# Mutating an antibody Fv against a DUF6948 protein

A tryptophan on a β-strand marks this site on the target, a DUF6948 domain-containing protein from Pseudomonadota. Around it, nonpolar side chains mingle with acids, lysines and a tyrosine.

Target sequence: MVGSKVIVRTYSAGVWFGTLYAKDGEEVILQSARRMWRWWAAESISLSAVAIHGIRCDKSEICEEVGKVWMKAIEIIPCAPASVNSIEGAENAKAK

Starting Fv: VH: EVQLVESGGGLVQPGGSLRLSCAASGYTSRPSFINWVRQAPGKGLEWMGWILLGNGDTIYADSVKGRFTFSLDTSKSTAYLQMNSLRAEDTAVYYCARQLLIDALDYWGQGTLVTVSS VL: DIQMTQSPSSLSASVGDRVTITCKASQNVYNNLAWYQQKPGKAPKALIYSASSLQSGVPYRFSGSGSGTDFTLTISSLQPEDFATYYCQQNYDTPYTFGQGTKVEIK

The two are predicted to dock like this:
């Protein structure tokens, strides 16, 4: 799982997409990570469906990429290639 | 306060082996890496890899991969660097340094000299 | 591998001078850039992490700036104890490469 593209759900720091760089118990470091401030599954309605099928870019808000970020994970979901392509292709969310 | 002390350096012949120790004190529960960095005489710093203290995961620089091995003895709070098939170009001062999470190398040992010579 | 190039390789300056050292990465390292000071015969000492965050216990005359590929360490008023070699290091991606160093000599 380390080295894979994943979605991480946290208790209070949102949902993130990135490369799992390191994991130690609940603590994870993501590389090239984007916060998914709002995520709309391309198919179905769940975060696991986002990991399989990706997002609707027109309804999702994916933040600007950071080099590395650490967080406490409550779940880590490996992404299928279609999901990776979808999320990486999303424009940066803009402040309103 | 974190303190790191390297030991085990010395003179060794080419093709030989040597094991360095990095004794640590002042623990933290947060993810920490021990990084190994060397400096050849009169030269700059060369990163050699890290070991993650919580689970023993390792990453090696290509220059040492296959010849050098990092390990941990958590009962002694000590990281080890096993060096095999040593070459003259491995002559350097060897440091261990702590990295907390994604930060810089904030605590360094004093270094231990390894000389590889006939 | 990400190459880190420092400029200048060496410099001489007087006590009280503003000193600027630059570090350029061969590719984007975001803010994952650290600065170290090393005095002869001693281990390196961390000055700056995350490009611009001052390490605890480091005097405020040291500051870091930049992101992406271009980074700067500034000493606002050089002191006699600042004679040392300075290194940048990226820690975005392994291997965590260092710059070649900048030697600062006090006139």
């Amino acid at each position: 799982m380390v080295g894979s593209k994943v979605i991480v759900r946290t208790y209070s720091a949102g949902v993130w997409f990135g490369t799992l760089y390191a994991k130690d118990g609940e603590e994870v470091i993501l590389q090239s990570a984007r916060r998914m401030w709002r995520w709309w599954a391309a198919e179905s309605i769940s975060l696991s469906a986002v990991a399989i099928h990706g997002i609707r870019c027109d309804k999702s808000e994916i933040c600007e990429e950071v080099g590395k970020v650490w967080m406490k994970a409550i779940e880590i979901i490996p992404c299928a290639p279609a999901s990776v392509n979808s999320i990486e292709g999303a424009e940066n969310a803009k402040a309103k | 306060e974190v303190q790191l002390v390297e030991s085990g350096g010395g003179l060794v012949q080419p093709g030989g082996s040597l094991r360095l120790s990095c004794a640590a004190s002042g623990y933290t529960s947060r993810p920490s890496f021990i990084n190994w960095v060397r400096q050849a005489p009169g030269k700059g710093l060369e990163w050699m890899g890290w070991i993650l203290l919580g689970n023993g995961d390792t990453i090696y620089a290509d220059s040492v991969k296959g010849r050098f091995t990092f390990s941990l003895d958590t009962s002694k709070s000590t990281a080890y660097l096993q060096m095999n098939s040593l070459r003259a170009e491995d002559t350097a001062v060897y440091y261990c340094a702590r990295q907390l999470l994604i930060d810089a190398l904030d605590y360094w040992g004093q270094g231990t000299l390894v000389t590889v010579s006939s | 591998d990400i190459q880190m190039t420092q400029s200048p390789s060496s410099l001489s300056a007087s006590v009280g001078d503003r000193v600027t050292i630059t570090c350029k990465a061969s590719q984007n390292v975001y803010n994952n850039l650290a600065w170290y000071q090393q005095k002869p015969g001693k281990a390196p000492k961390a000055l700056i992490y995350s490009a611009s965050s001052l390490q605890s216990g480091v005097p405020y005359r040291f500051s870091g700036s930049g992101s992406g590929t271009d980074f700067t360490l500034t000493i606002s008023s050089l002191q006699p104890e600042d004679f040392a070699t300075y290194y940048c290091q990226q820690n975005y991606d392994t291997p965590y490469t260092f710059g070649q160093g900048t030697k600062v000599e006090i006139k």

Every effect on binding described here, like every structure, comes from computation rather than experiment. Numbering is sequential along each chain and follows no antibody scheme. Binder residues are marked heavy or light, and the rest belong to the target.

Step 1. Light Y92S replaces a CDR-L3 tyrosine that lies against Gln31 and Gly67, hydrogen-bonds to Ser32, and makes backbone hydrogen bonds to Gln31 and Lys68. After this mutation, predicted affinity is far lower, and no reliable bound arrangement emerges. Serine may offer too little to replace the lost contacts here, though other replacements could behave differently.

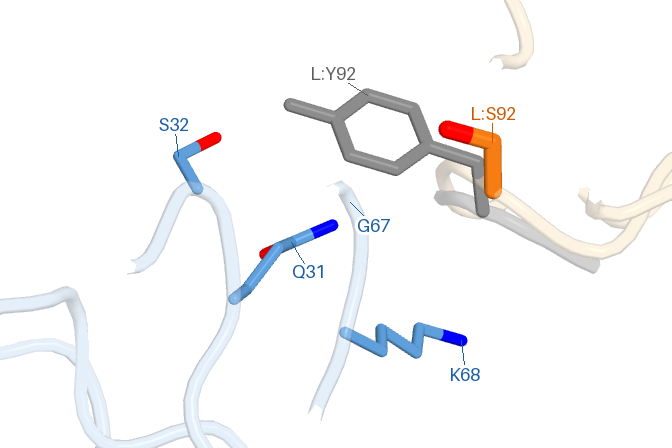
Light Y92S, with the old side chain gray, the new one orange, and target Gln31, Ser32, Gly67 and Lys68 blue. Each close-up shows one of several predicted models, with close polar atoms joined by dashes; the discussion ignores those that don't recur across predictions.

Step 2. Heavy F33V changes the CDR-H1 phenylalanine that covers Ala22 and Ile29. With valine in place, the target is predicted to be engaged far worse than by the starting design. The Fv cannot be placed with confidence. Valine is still nonpolar, but probably too short to span this patch.

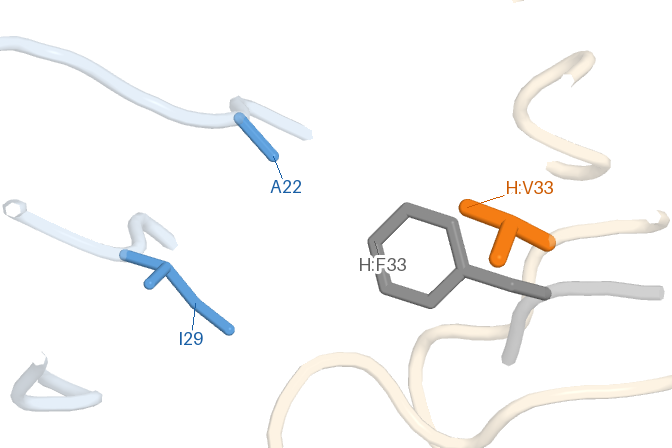
Heavy F33V beside target Ala22 and Ile29.

Step 3. Heavy F33L, heavy I102V and light N32D come together. Heavy Phe33 covers Ala22 and Ile29, heavy Ile102 in CDR-H3 rests on Ile29 and Lys68, and light Asn32 in CDR-L1 grazes Gly67 and Lys68. Computed affinity is greatly diminished, and the binding geometry is uncertain. Trimming two side chains that meet at Ile29 may loosen the packing, but the added charge could also contribute.

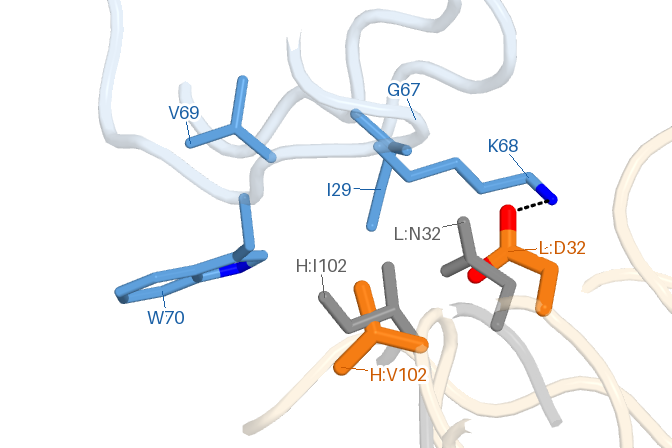
Heavy I102V and light N32D with target Ile29, Gly67, Lys68, Val69 and Trp70.

Step 4. Light D93T alters a CDR-L3 aspartate that hydrogen-bonds to Gln31. After the swap, predicted affinity is about the same, and the mutation is not kept. Threonine also bonds to Gln31, suggesting that this neutral amide needs a polar partner more than a charged one.

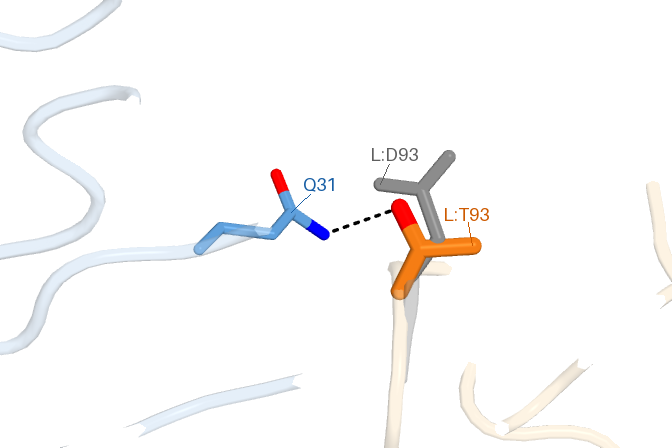
Light D93T next to target Gln31.

Step 5. Light D93I puts isoleucine in place of that same partner of Gln31. With it, modelled binding is weaker than in the starting design. Isoleucine only brushes Gln31. It branches like threonine but lacks a hydroxyl, so the missing hydrogen bond is the likely cost.

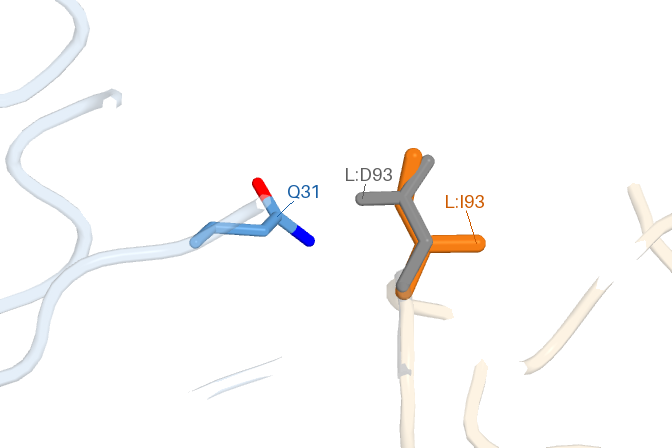
Light D93I next to target Gln31.

Step 6. Light Y30N replaces the CDR-L1 tyrosine that hydrogen-bonds to Glu65 and lies along the loop of Glu65, Val66 and Gly67. Predicted affinity falls sharply, leaving no trustworthy picture of the complex. Asparagine can form hydrogen bonds, but presumably lacks the reach and broad face needed to cover this loop.

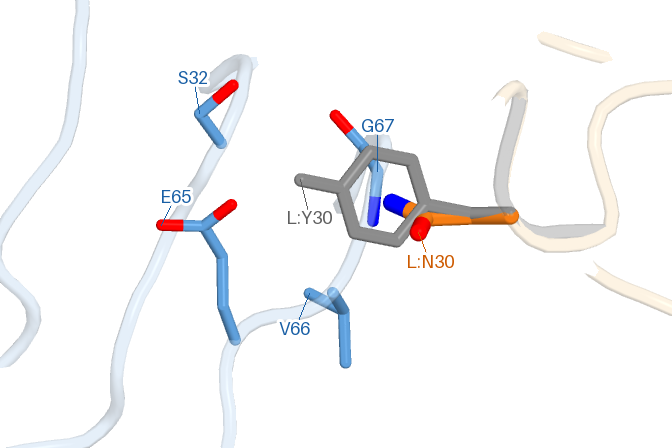
Light Y30N, laid onto the earlier design's pose, with target Ser32, Glu65, Val66 and Gly67.

Step 7. Heavy G54R adds a long, positive side chain to CDR-H2, where glycine just reaches Asp24. After this mutation, computed affinity is lower. The arginine presses against Asp24 and forms a salt bridge with it, so the contacts do not explain the loss. Perhaps the loop depends on glycine's backbone freedom.

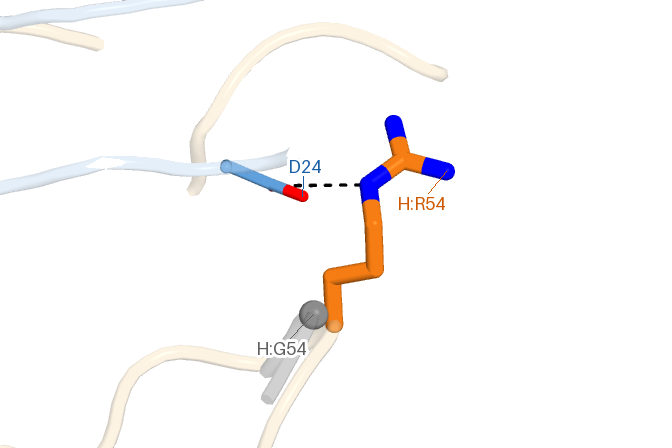
Heavy G54R beside target Asp24.

Step 8. Heavy P31I exchanges a CDR-H1 proline that sits against Asp24 and Glu27. With isoleucine in place, the target is predicted to be engaged better, and this becomes the best design so far. Heavy Ile31 keeps both contacts, reaches Ala22 and Ile29, and adds a backbone hydrogen bond to Glu27. Fuller nonpolar packing probably helps, as may the backbone NH that proline lacks.

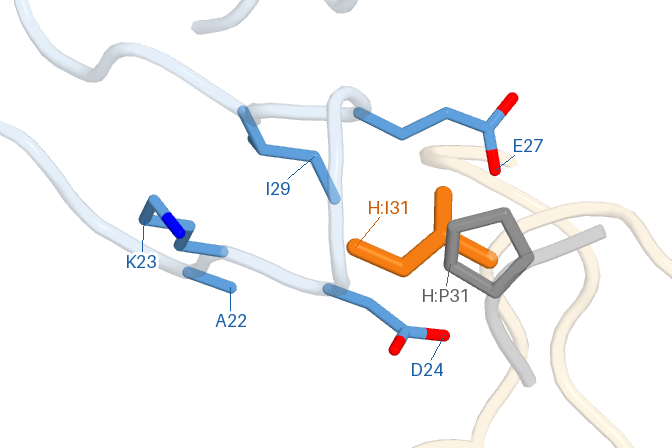
Heavy P31I among target Ala22, Lys23, Asp24, Glu27 and Ile29.

Step 9. Light Y30N, N91M and Y92N are combined. Light Tyr30 lines the Glu65 loop, light Asn91 in CDR-L3 makes a backbone hydrogen bond to Lys68, and light Tyr92 touches Gln31, Ser32, Gly67 and Lys68. Expected affinity is much diminished versus the best design so far, and the new contacts cannot be read reliably. Light Y30N was damaging alone and may be explanation enough.

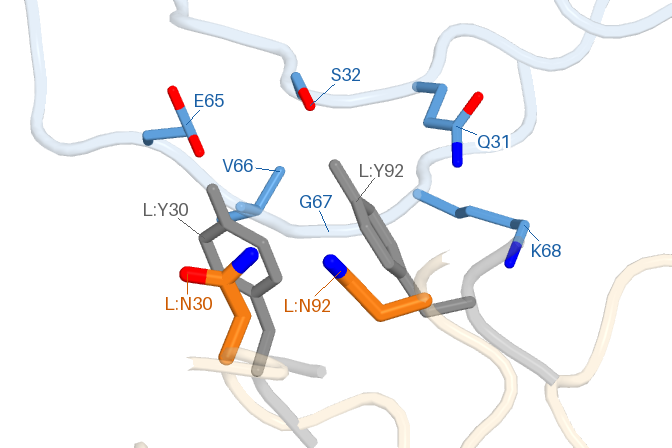
Light Y92N and Y30N with target Gln31, Ser32 and Glu65 through Lys68.

Step 10. Heavy G54D, heavy L101I and light Y30D change the glycine near Asp24, a CDR-H3 leucine resting on Trp70, and the tyrosine bonded to Glu65. After these mutations, predicted affinity is far lower, with no dependable pose. Aspartates near Asp24 and Glu65 could be repelled, and the tyrosine ring is gone again, but the effects cannot be separated.

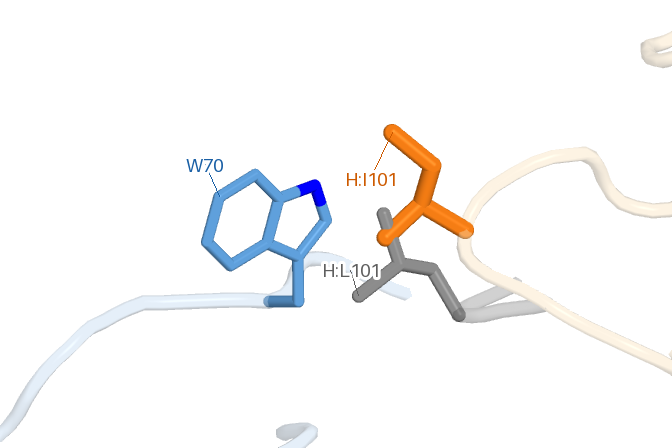
Heavy L101I, laid onto the earlier design's pose, beside target Trp70.

Step 11. Heavy Q99E turns a CDR-H3 glutamine with no consistent target contact into an acid. With glutamate in place, modelled binding is stronger than in the best design so far, and the mutation is kept. Heavy Glu99 makes only glancing contact with Lys68. Elsewhere, light Thr94 settles against Tyr21, while light Tyr92 loses its backbone bond to Lys68. Attraction to the lysine's positive charge is a plausible cause, perhaps with a small shift across the interface.

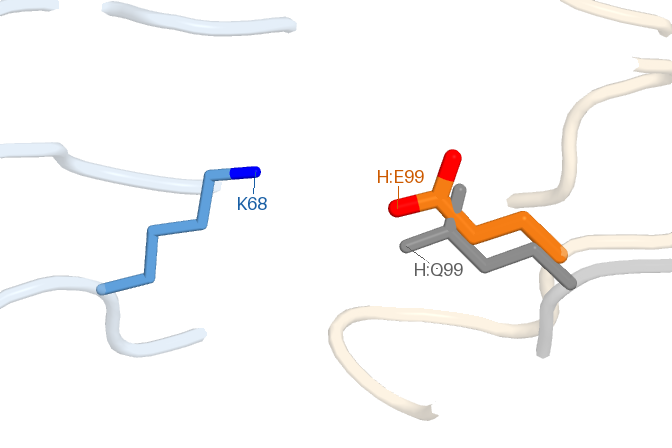
Heavy Q99E near target Lys68.

Step 12. Heavy I31V, G54A and I102N arrive together. Heavy Ile31 now touches Ala22, Lys23, Asp24, Glu27 and Ile29, heavy Gly54 skims Asp24, and heavy Ile102 leans on Ile29 and Lys68. Predicted affinity drops steeply, and the Fv's placement is unresolved. Reduced nonpolar cover around Ile29 is a reasonable suspect, though no single mutation can be blamed.

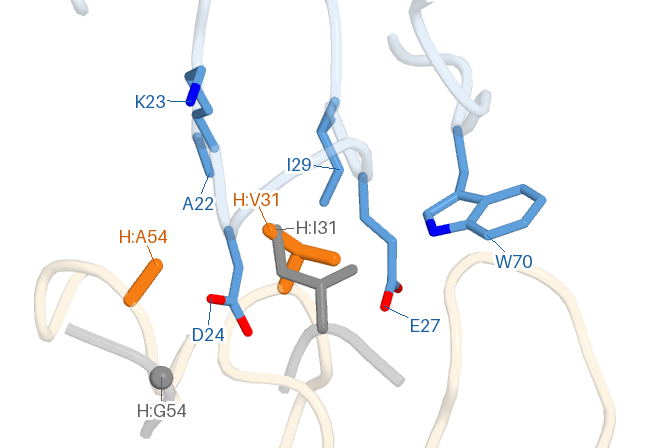
Heavy I31V and G54A with target Ala22, Lys23, Asp24, Glu27, Ile29 and Trp70.

Step 13. Light T94V swaps a hydroxyl for a methyl on the CDR-L3 threonine touching Tyr21. After the change, computed affinity is essentially the same, so threonine stays. Valine meets Tyr21 too, which suggests that shape matters more here than the hydroxyl.

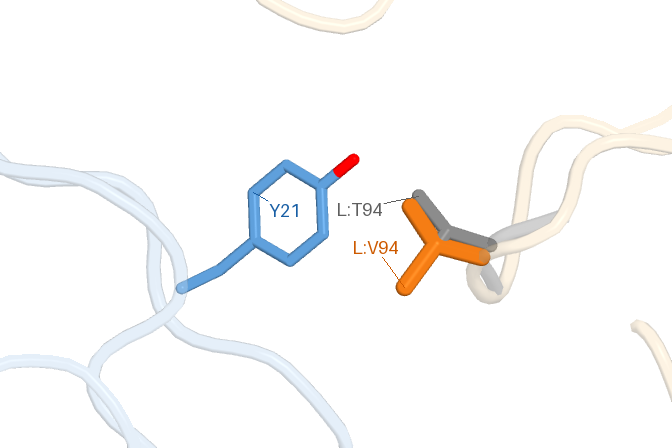
Light T94V beside target Tyr21.

Step 14. Heavy I31K, W50V and L101H replace the isoleucine over Ala22 and Ile29, the CDR-H2 tryptophan that contacts and hydrogen-bonds to Tyr21, and the leucine on Trp70. With these in place, the target is predicted to be engaged far worse than by the best design so far. No convincing complex results. Charge over a nonpolar patch and the loss of a large ring may both hurt, but neither is tested alone.

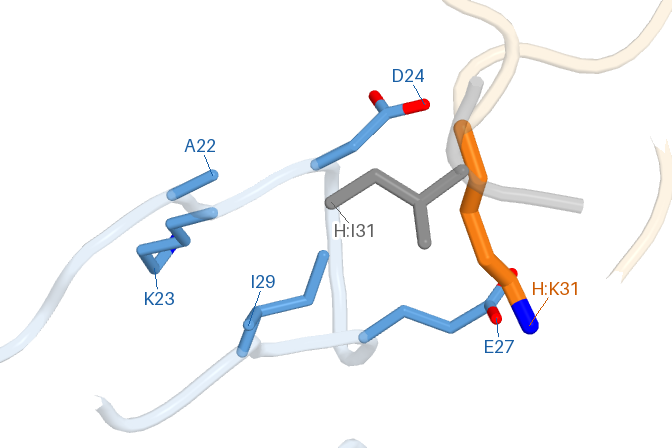
Heavy I31K, laid onto the earlier design's pose, with target Ala22, Lys23, Asp24, Glu27 and Ile29.

Step 15. Heavy L101R, heavy L105F and light Y92N are combined. Heavy Leu101 rests on Trp70, heavy Leu105 in CDR-H3 has no lasting target contact, and light Tyr92 touches Gln31, Ser32 and Gly67. Predicted affinity improves over the best design so far, and all three are kept. Heavy Arg101 still lies against Trp70 and gains a salt bridge with Glu27. Heavy Phe105 gains no stable contact, and light Asn92 retains only the backbone bond to Gln31. Arginine's long stem and charged tip seem suited to a ring beside an acid, but its share of the gain is not isolated. Light Tyr92 is evidently dispensable in this combination, despite step 1.

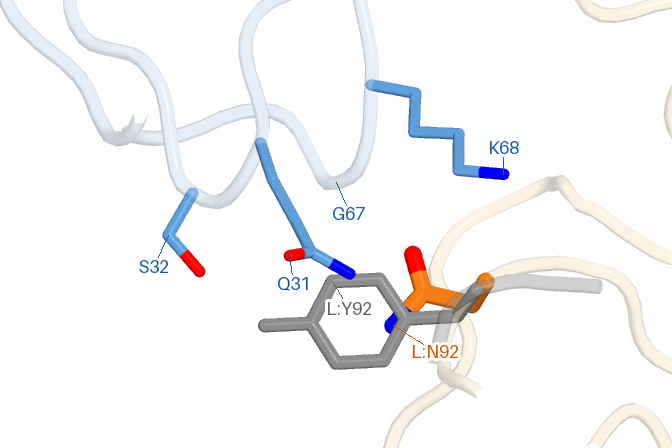
Light Y92N with target Gln31, Ser32, Gly67 and Lys68.

Step 16. Heavy I102F, light Y30V and light D93S alter the isoleucine on Ile29 and Lys68, the tyrosine along the Glu65 loop, and the aspartate bonded to Gln31. After these mutations, predicted affinity is far lower. Heavy Phe102 extends its contacts to Val69 and Trp70, but light Val30 reaches only Gly67, and light Ser93 scarcely meets Gln31. The light-chain losses probably outweigh any benefit, although the larger ring might itself crowd the interface.

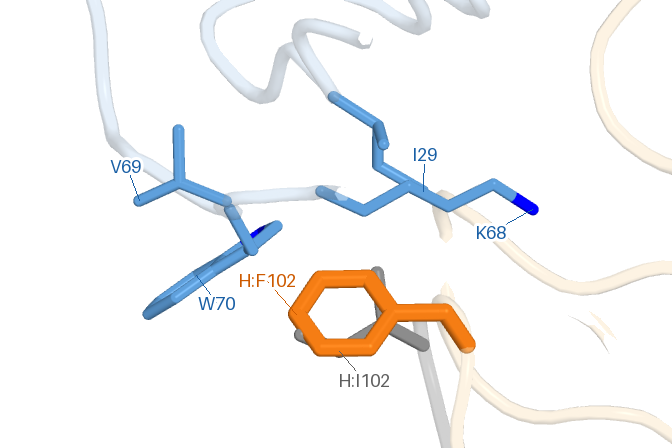
Heavy I102F with target Ile29, Lys68, Val69 and Trp70.

The best design overall comes from step 15 and is predicted to bind far better than the start, with a confidently modelled interface. It carries heavy P31I, Q99E, L101R and L105F, plus light Y92N.

Final Fv: VH: EVQLVESGGGLVQPGGSLRLSCAASGYTSRISFINWVRQAPGKGLEWMGWILLGNGDTIYADSVKGRFTFSLDTSKSTAYLQMNSLRAEDTAVYYCARELRIDAFDYWGQGTLVTVSS VL: DIQMTQSPSSLSASVGDRVTITCKASQNVYNNLAWYQQKPGKAPKALIYSASSLQSGVPYRFSGSGSGTDFTLTISSLQPEDFATYYCQQNNDTPYTFGQGTKVEIK

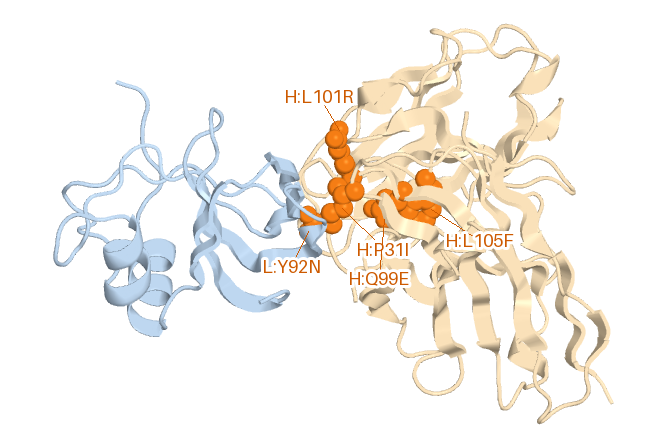
The final complex, with the target pale blue, the binder pale orange, and side chains that differ from the start as orange spheres.

The predictions favor generous nonpolar cover over Ala22 and Ile29, supplied by heavy Ile31, heavy Phe33 and heavy Ile102. They also favor light Tyr30 along the Glu65 loop, while heavy Trp50 and light Tyr96 provide hydrogen bonds to Tyr21. Complementary charge appears useful at heavy Glu99, near Lys68, and possibly at heavy Arg101, which meets both Glu27 and Trp70.

Light position 93 seems to need a hydrogen-bonding partner for Gln31, and light position 94 accepts threonine or valine. Light position 92 can take asparagine in the final combination, keeping its backbone bond. The predictions argue against shrinking heavy Phe33 or light Tyr30, and against arginine at heavy position 54, where even a new salt bridge comes with weaker computed binding.